Biochemist: The target is a Tat pathway signal sequence domain protein, or possibly one domain of it: MRKSRLALSGAAAAGAIAISGLAAAPMASASAAASVTGSYAYYNSSTNVLTSRDTRVDGVSSVAQLRYVSNGTTYIATLTNSQGSGEQAQAQSSGLRGSVYVRACLNNRSAGTGVYGCSGWVATAA

The starting binder is a nanobody, numbered sequentially rather than by an antibody scheme: QVQLQESGGGLVQAGGSLRLSCAVSGITSIPDFVYWYRQAPGKQRELVAIISSSGGTDYADSAKGRFTISRDNTKNTVYLQMDNLKPEDTAVYYCNALLEGDSYWGQGTQVTVSS

Where does it sit?

Structural biologist: On the target's strand residues Y40, Y42, T51, R53, D54, Q88 and Q90, and loop residues T55, R56, V57, S85, G86 and E87. All structures and binding outcomes here are computed predictions, not measurements. Each step is compared with the reference, the best design so far. Edited residues are always the binder's, and the partners they touch are the target's.

Biochemist: The first step is N96->W, in CDR3. The asparagine hydrogen-bonds to R53.

Structural biologist: Predicted binding is greatly reduced, with no reliable pose. An indole probably cannot fit where the small amide meets the arginine.

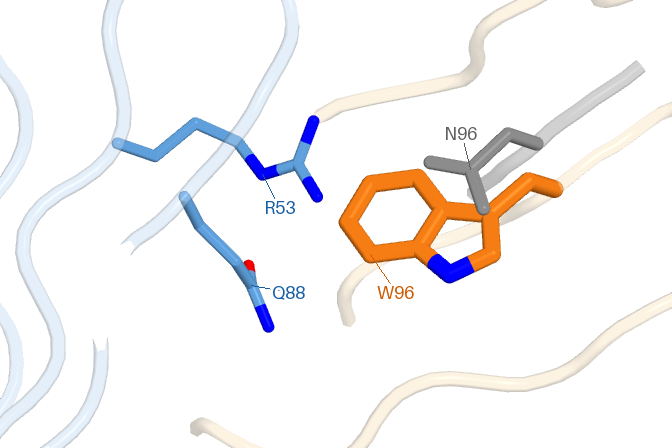
N96->W beside target R53 and Q88, with the old side chain gray, the new one orange and target residues blue. Here and below, any dashes link polar atoms that lie close in one sampled model; some don't hold up in repeat predictions, and the text doesn't count them.

Biochemist: What about F33->W? This CDR1 phenylalanine rests against Y40 and T55.

Structural biologist: Predicted affinity is much lower. Tryptophan touches the same two residues, so the contacts don't explain the drop.

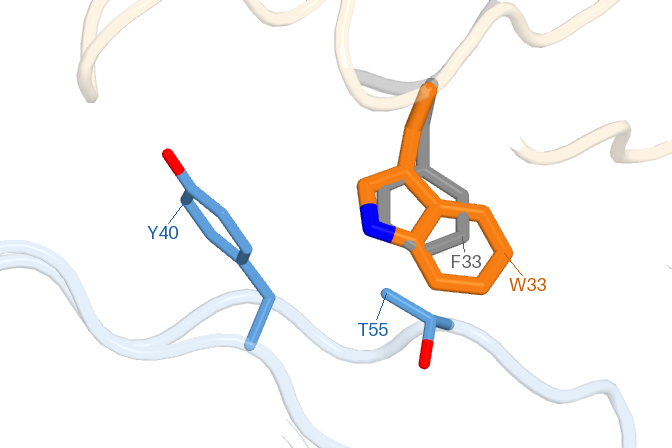
F33->W with target Y40 and T55.

Biochemist: Next is Y59->L/L98->F/E100->R. Y59 in CDR2 grazes V57, while in CDR3, L98 lies against Y40 and R53, and E100 against Y42.

Structural biologist: Predicted binding is improved, and this becomes the reference. F98 keeps leucine's partners and adds T51 and Q88. L59 still grazes V57, and R100 still meets Y42. Elsewhere, binder D32 stops packing against Y40, and binder Y37 loses its hydrogen bond to R53. The broader ring at 98 plausibly covers the strands better, but no edit can be credited alone.

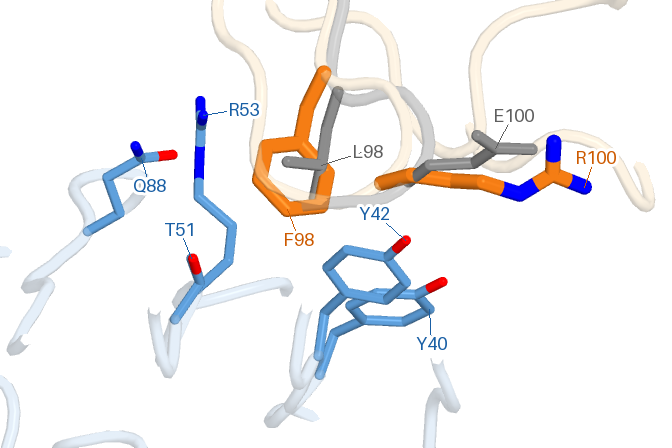
L98->F and E100->R with target Y40, Y42, T51, R53 and Q88.

Biochemist: And F33->Y/I50->F/D58->I? F33 contacts Y40 and T55. In CDR2, I50 lies along T55, R56 and V57. D58 forms a salt bridge with R56, touches V57 and hydrogen-bonds to its backbone.

Structural biologist: Predicted affinity falls sharply, and the pose is uncertain. Isoleucine cannot form the salt bridge, and the bulkier side chains at 33 and 50 may crowd the target.

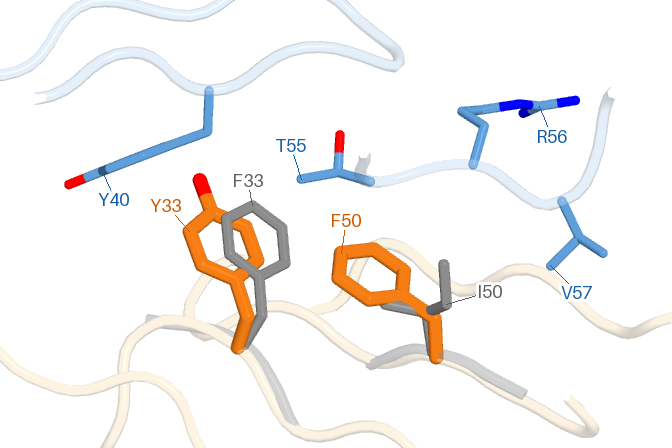
F33->Y and I50->F overlaid on the reference pose, with target Y40, T55, R56 and V57.

Biochemist: T57->Y changes a CDR2 residue with no consistent target contact.

Structural biologist: Predicted binding is strongly reduced. Tyrosine finds no steady partner either, and binder F98 loses contact with Q88. The effect may be indirect, and the contacts don't show how it arises.

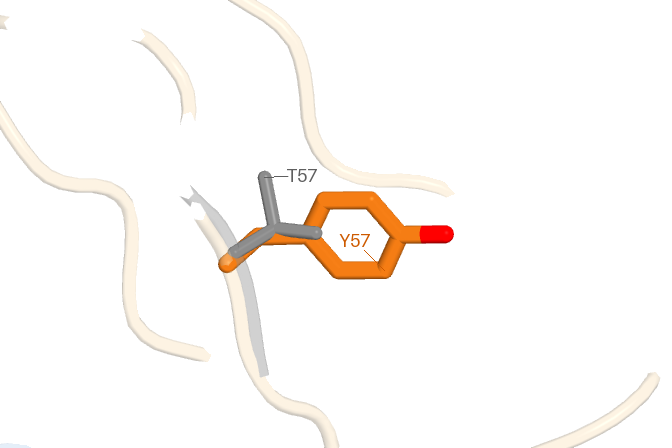
T57->Y, with no target residue close enough to draw.

Biochemist: How does F98->Y/S103->G fare? F98 covers Y40, T51, R53 and Q88, while S103 in CDR3 brushes R53 and Q88.

Structural biologist: Predicted affinity is far lower, without a dependable pose. The added hydroxyl may be hard to bury, or glycine may loosen the loop.

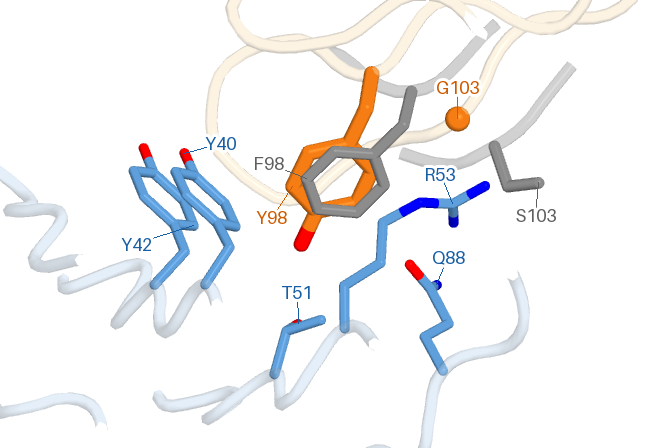
F98->Y and S103->G with target Y40, Y42, T51, R53 and Q88.

Biochemist: Consider N96->Y/R100->Y. N96 bonds to R53, and R100 leans on Y42.

Structural biologist: The model finds no convincing pose, and predicted binding is heavily reduced. As with tryptophan, a ring at 96 may be too large, though the edit at 100 could contribute.

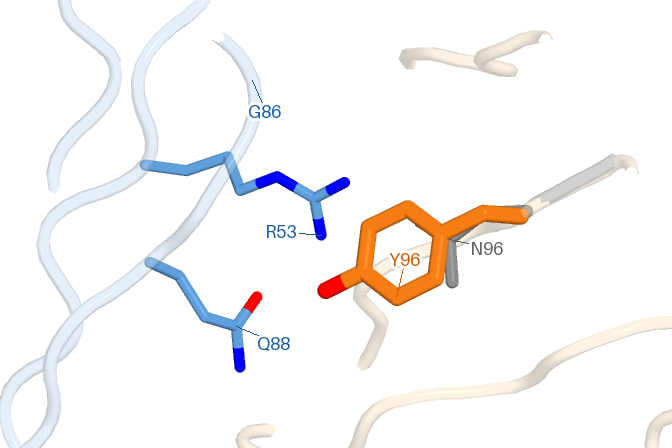
N96->Y overlaid on the reference pose, with target R53, G86 and Q88.

Biochemist: Then D32->I/D58->Y/G101->H. D32 in CDR1 hydrogen-bonds to Y40, D58 holds R56 and V57, and the backbone of G101 in CDR3 bonds to Q90.

Structural biologist: Much lower predicted affinity, and no settled pose. Both carboxylates are gone, and histidine adds bulk where the backbone approaches the target. Any of these could be responsible.

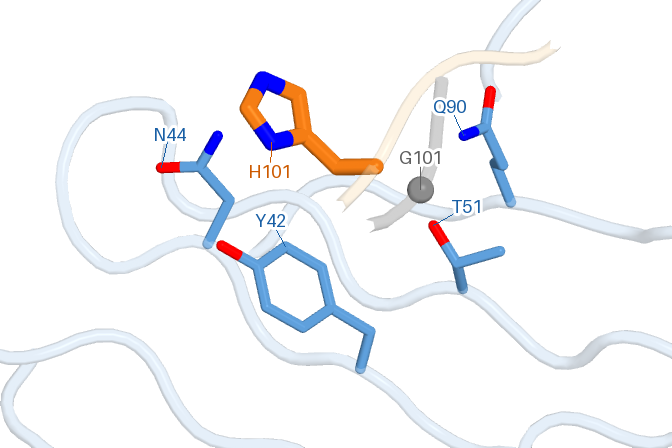
G101->H overlaid on the reference pose, with target Y42, N44, T51 and Q90.

Biochemist: D58->Q/G101->M alters the same partner of R56 and V57, and the same link to Q90.

Structural biologist: Predicted binding is greatly reduced, and the placement is unreliable. Glutamine can hydrogen-bond but lacks the charge, while methionine may push CDR3 away from the strands.

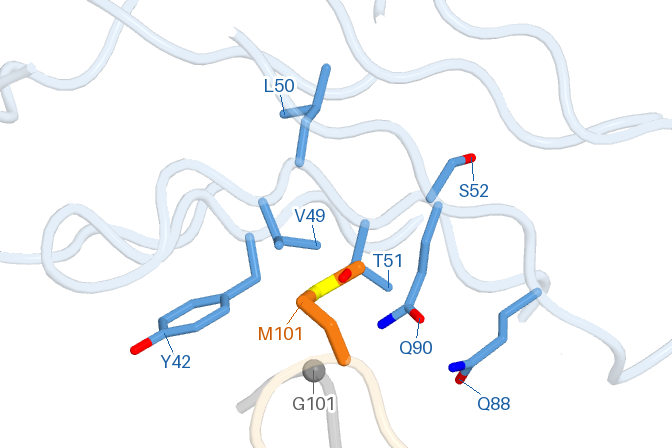
G101->M overlaid on the reference pose, with target Y42, T51, Q88 and Q90.

Biochemist: What of I50->Q/R100->D/G101->Q? I50 touches T55, R56 and V57, R100 touches Y42, and G101 bonds to Q90.

Structural biologist: Predicted affinity drops steeply, with no trustworthy pose. Possible causes are lost nonpolar packing at 50, too short a reach at 100 and crowding at 101.

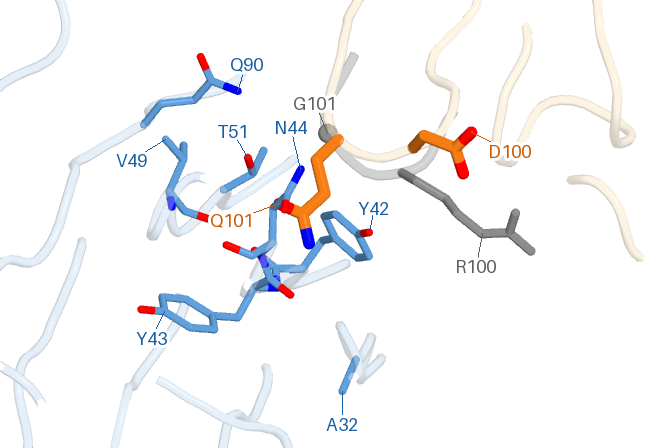
R100->D and G101->Q overlaid on the reference pose, with target Y42, N44, T51 and Q90.

Biochemist: Now D58->P/L59->Y/R100->K. D58 engages R56 and V57, L59 skims V57, and R100 rests on Y42.

Structural biologist: Predicted binding is reduced by a wide margin, and the pose is in doubt. Tyrosine at 59 restores the starting residue, and lysine keeps the charge at 100. That makes proline my suspect, since it removes the carboxylate and constrains the backbone, but it isn't isolated.

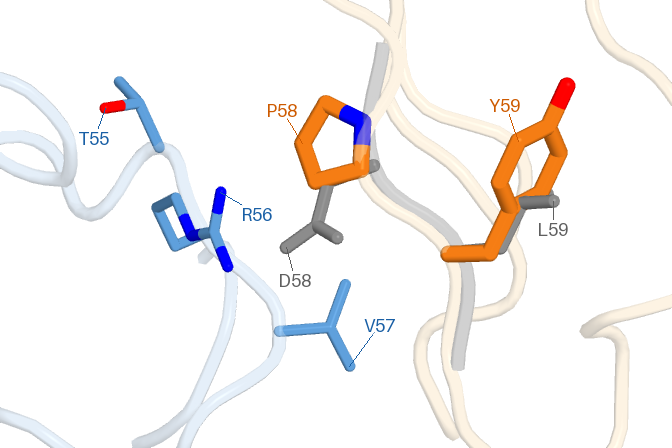
D58->P and L59->Y overlaid on the reference pose, with target T55, R56 and V57.

Biochemist: Take Y35->I/D58->Y/G101->Y. Y35 in CDR1 hydrogen-bonds to R53 and the D54 backbone, and lies against R53 and G86. D58 pairs with R56, and G101 with Q90.

Structural biologist: Predicted affinity is far lower, and no clear pose emerges. Isoleucine cannot supply tyrosine's side-chain hydrogen bonds, which likely compounds the changes at 58 and 101.

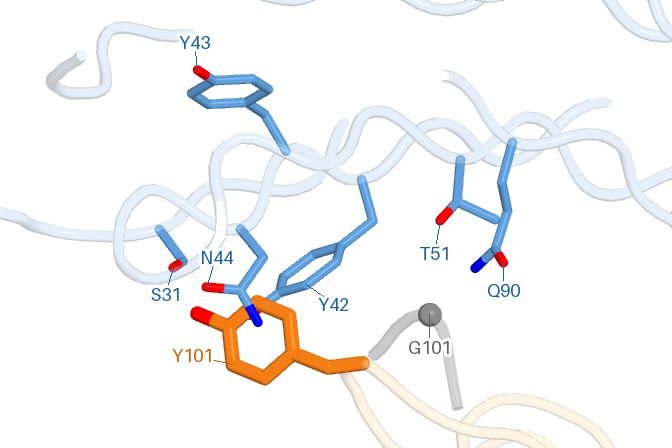
G101->Y overlaid on the reference pose, with target Y42, N44, T51 and Q90.

Biochemist: What does S103->W do alone? The serine only brushes R53 and Q88.

Structural biologist: It leaves predicted binding greatly reduced, with no reliable pose. A light contact need not mean there is room for an indole.

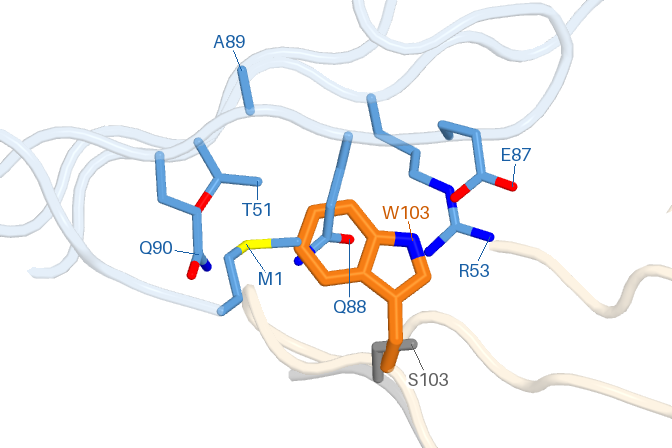
S103->W overlaid on the reference pose, with target R53, E87, Q88 and Q90.

Biochemist: F33->M replaces the ring that meets Y40 and T55.

Structural biologist: Predicted affinity is much lower, and the pose is uncertain. With tryptophan also disfavored, this spot seems to need phenylalanine's shape as well as its hydrophobicity.

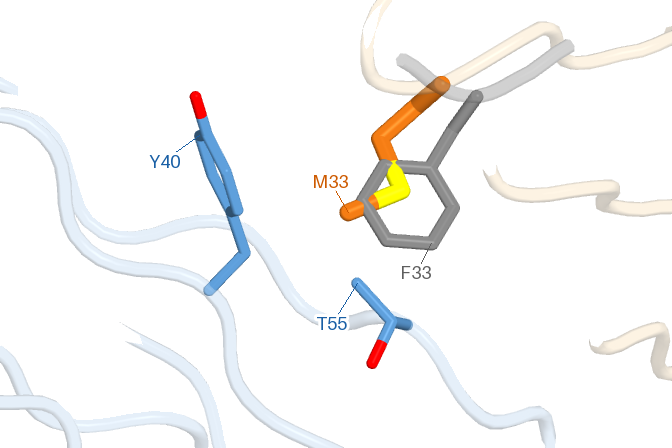
F33->M with target Y40 and T55.

Biochemist: And G56->D? This CDR2 glycine has no consistent target contact.

Structural biologist: Predicted binding is improved, so D56 joins the reference. It makes no steady contact either, leaving the gain unexplained. An effect on loop shape or long-range electrostatics is possible.

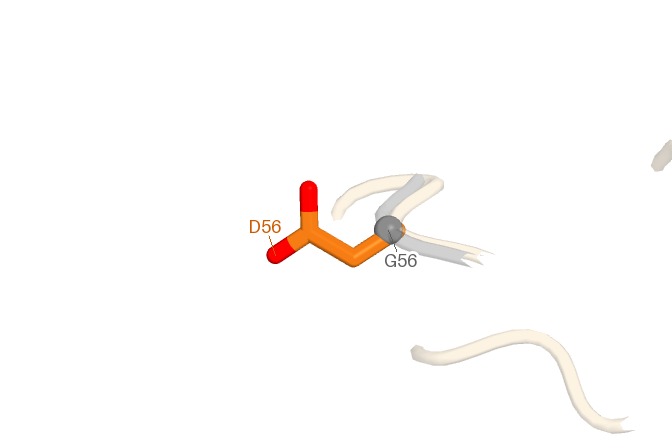
G56->D, with no target residue close enough to draw.

Biochemist: Next, Y35->N/F98->R/S103->W. Y35 meets R53, D54 and G86, F98 covers Y40, T51, R53 and Q88, and S103 skims R53 and Q88.

Structural biologist: Predicted affinity falls a long way, without a credible pose. W103 was already costly alone. Losing both rings and putting a positive charge beside target R53 may add to that.

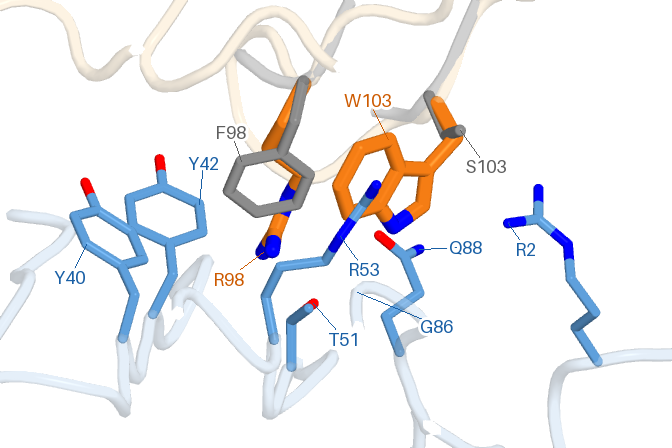
F98->R and S103->W overlaid on the reference pose, with target Y40, T51, R53 and Q88.

Biochemist: How about D32->E/I50->L? D32 now only grazes Y40, and I50 contacts T55, R56 and V57.

Structural biologist: Predicted affinity is higher, and both edits enter the reference. E32 packs against Y40, while L50 keeps T55 and R56 but gives up V57. Glutamate's extra reach may help, or leucine may fit more easily; this step can't separate them.

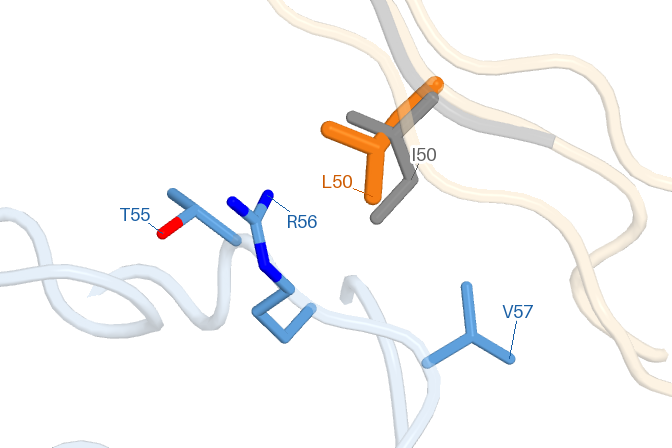
I50->L with target T55, R56 and V57.

Biochemist: Then R100->I/D102->Y. R100 lies on Y42, and D102 in CDR3 has no steady partner.

Structural biologist: Predicted binding is strongly reduced, with no dependable pose. Branched isoleucine may suit Y42 less well than a long, flexible side chain, or tyrosine may disturb the loop.

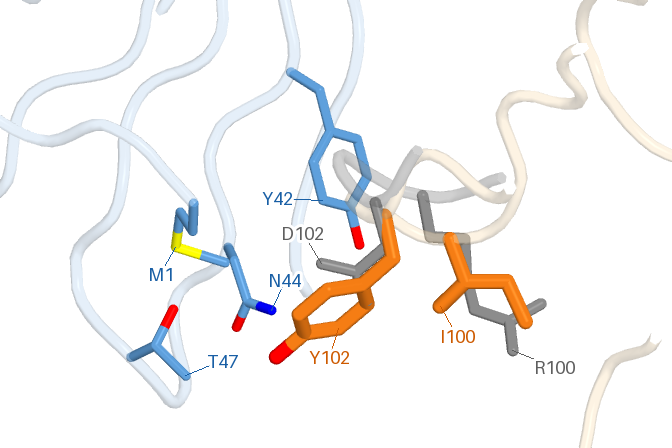
R100->I and D102->Y overlaid on the reference pose, with target Y42, N44 and T47.

Biochemist: Which design comes out best overall?

Structural biologist: The one carrying D32->E/I50->L/G56->D/Y59->L/L98->F/E100->R. Its predicted affinity is far higher than the start's, and its interface is confidently modelled.

Its sequence is: QVQLQESGGGLVQAGGSLRLSCAVSGITSIPEFVYWYRQAPGKQRELVALISSSGDTDLADSAKGRFTISRDNTKNTVYLQMDNLKPEDTAVYYCNAFLRGDSYWGQGTQVTVSS

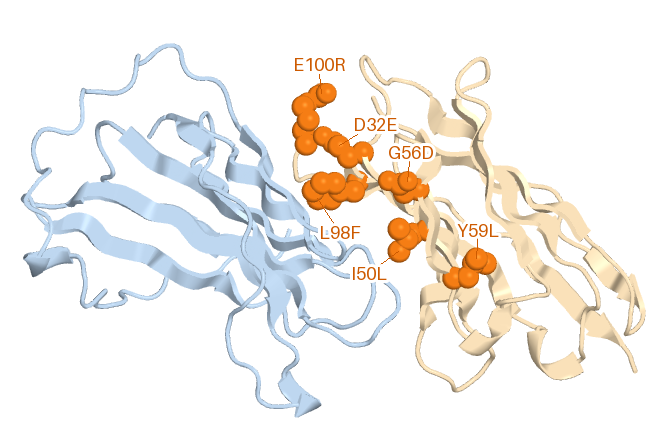
The final complex, with the target pale blue, the binder pale orange and side chains that differ from the start as orange spheres.

Biochemist: So what does this target want from a binder?

Structural biologist: The predictions favor surrounding target R53 with binder Y35 and N96 for hydrogen bonds and F98 for packing. Target Y40 takes phenylalanines at 33 and 98 and the longer acid E32, while Y42 takes a long side chain, R100. The backbone of binder G101 bonds to Q88 and Q90.

Along the target's T55 to V57 loop, they favor aliphatic L50 and the small acid D58, which ends up packing on R56 and V57 and bonding to the V57 backbone, without its earlier salt bridge. Binder D56 helps for unclear reasons. In the framework, Y37 bonds to the target's G86 backbone, R45 pairs with E87, and L47 covers V57 and S85, though no step tests these three.

Single edits argue against tryptophan at 33, 96 or 103, methionine at 33 and tyrosine at 57. Replacing Y35, D58 or G101 also looks unfavorable, but that evidence comes only from combined edits.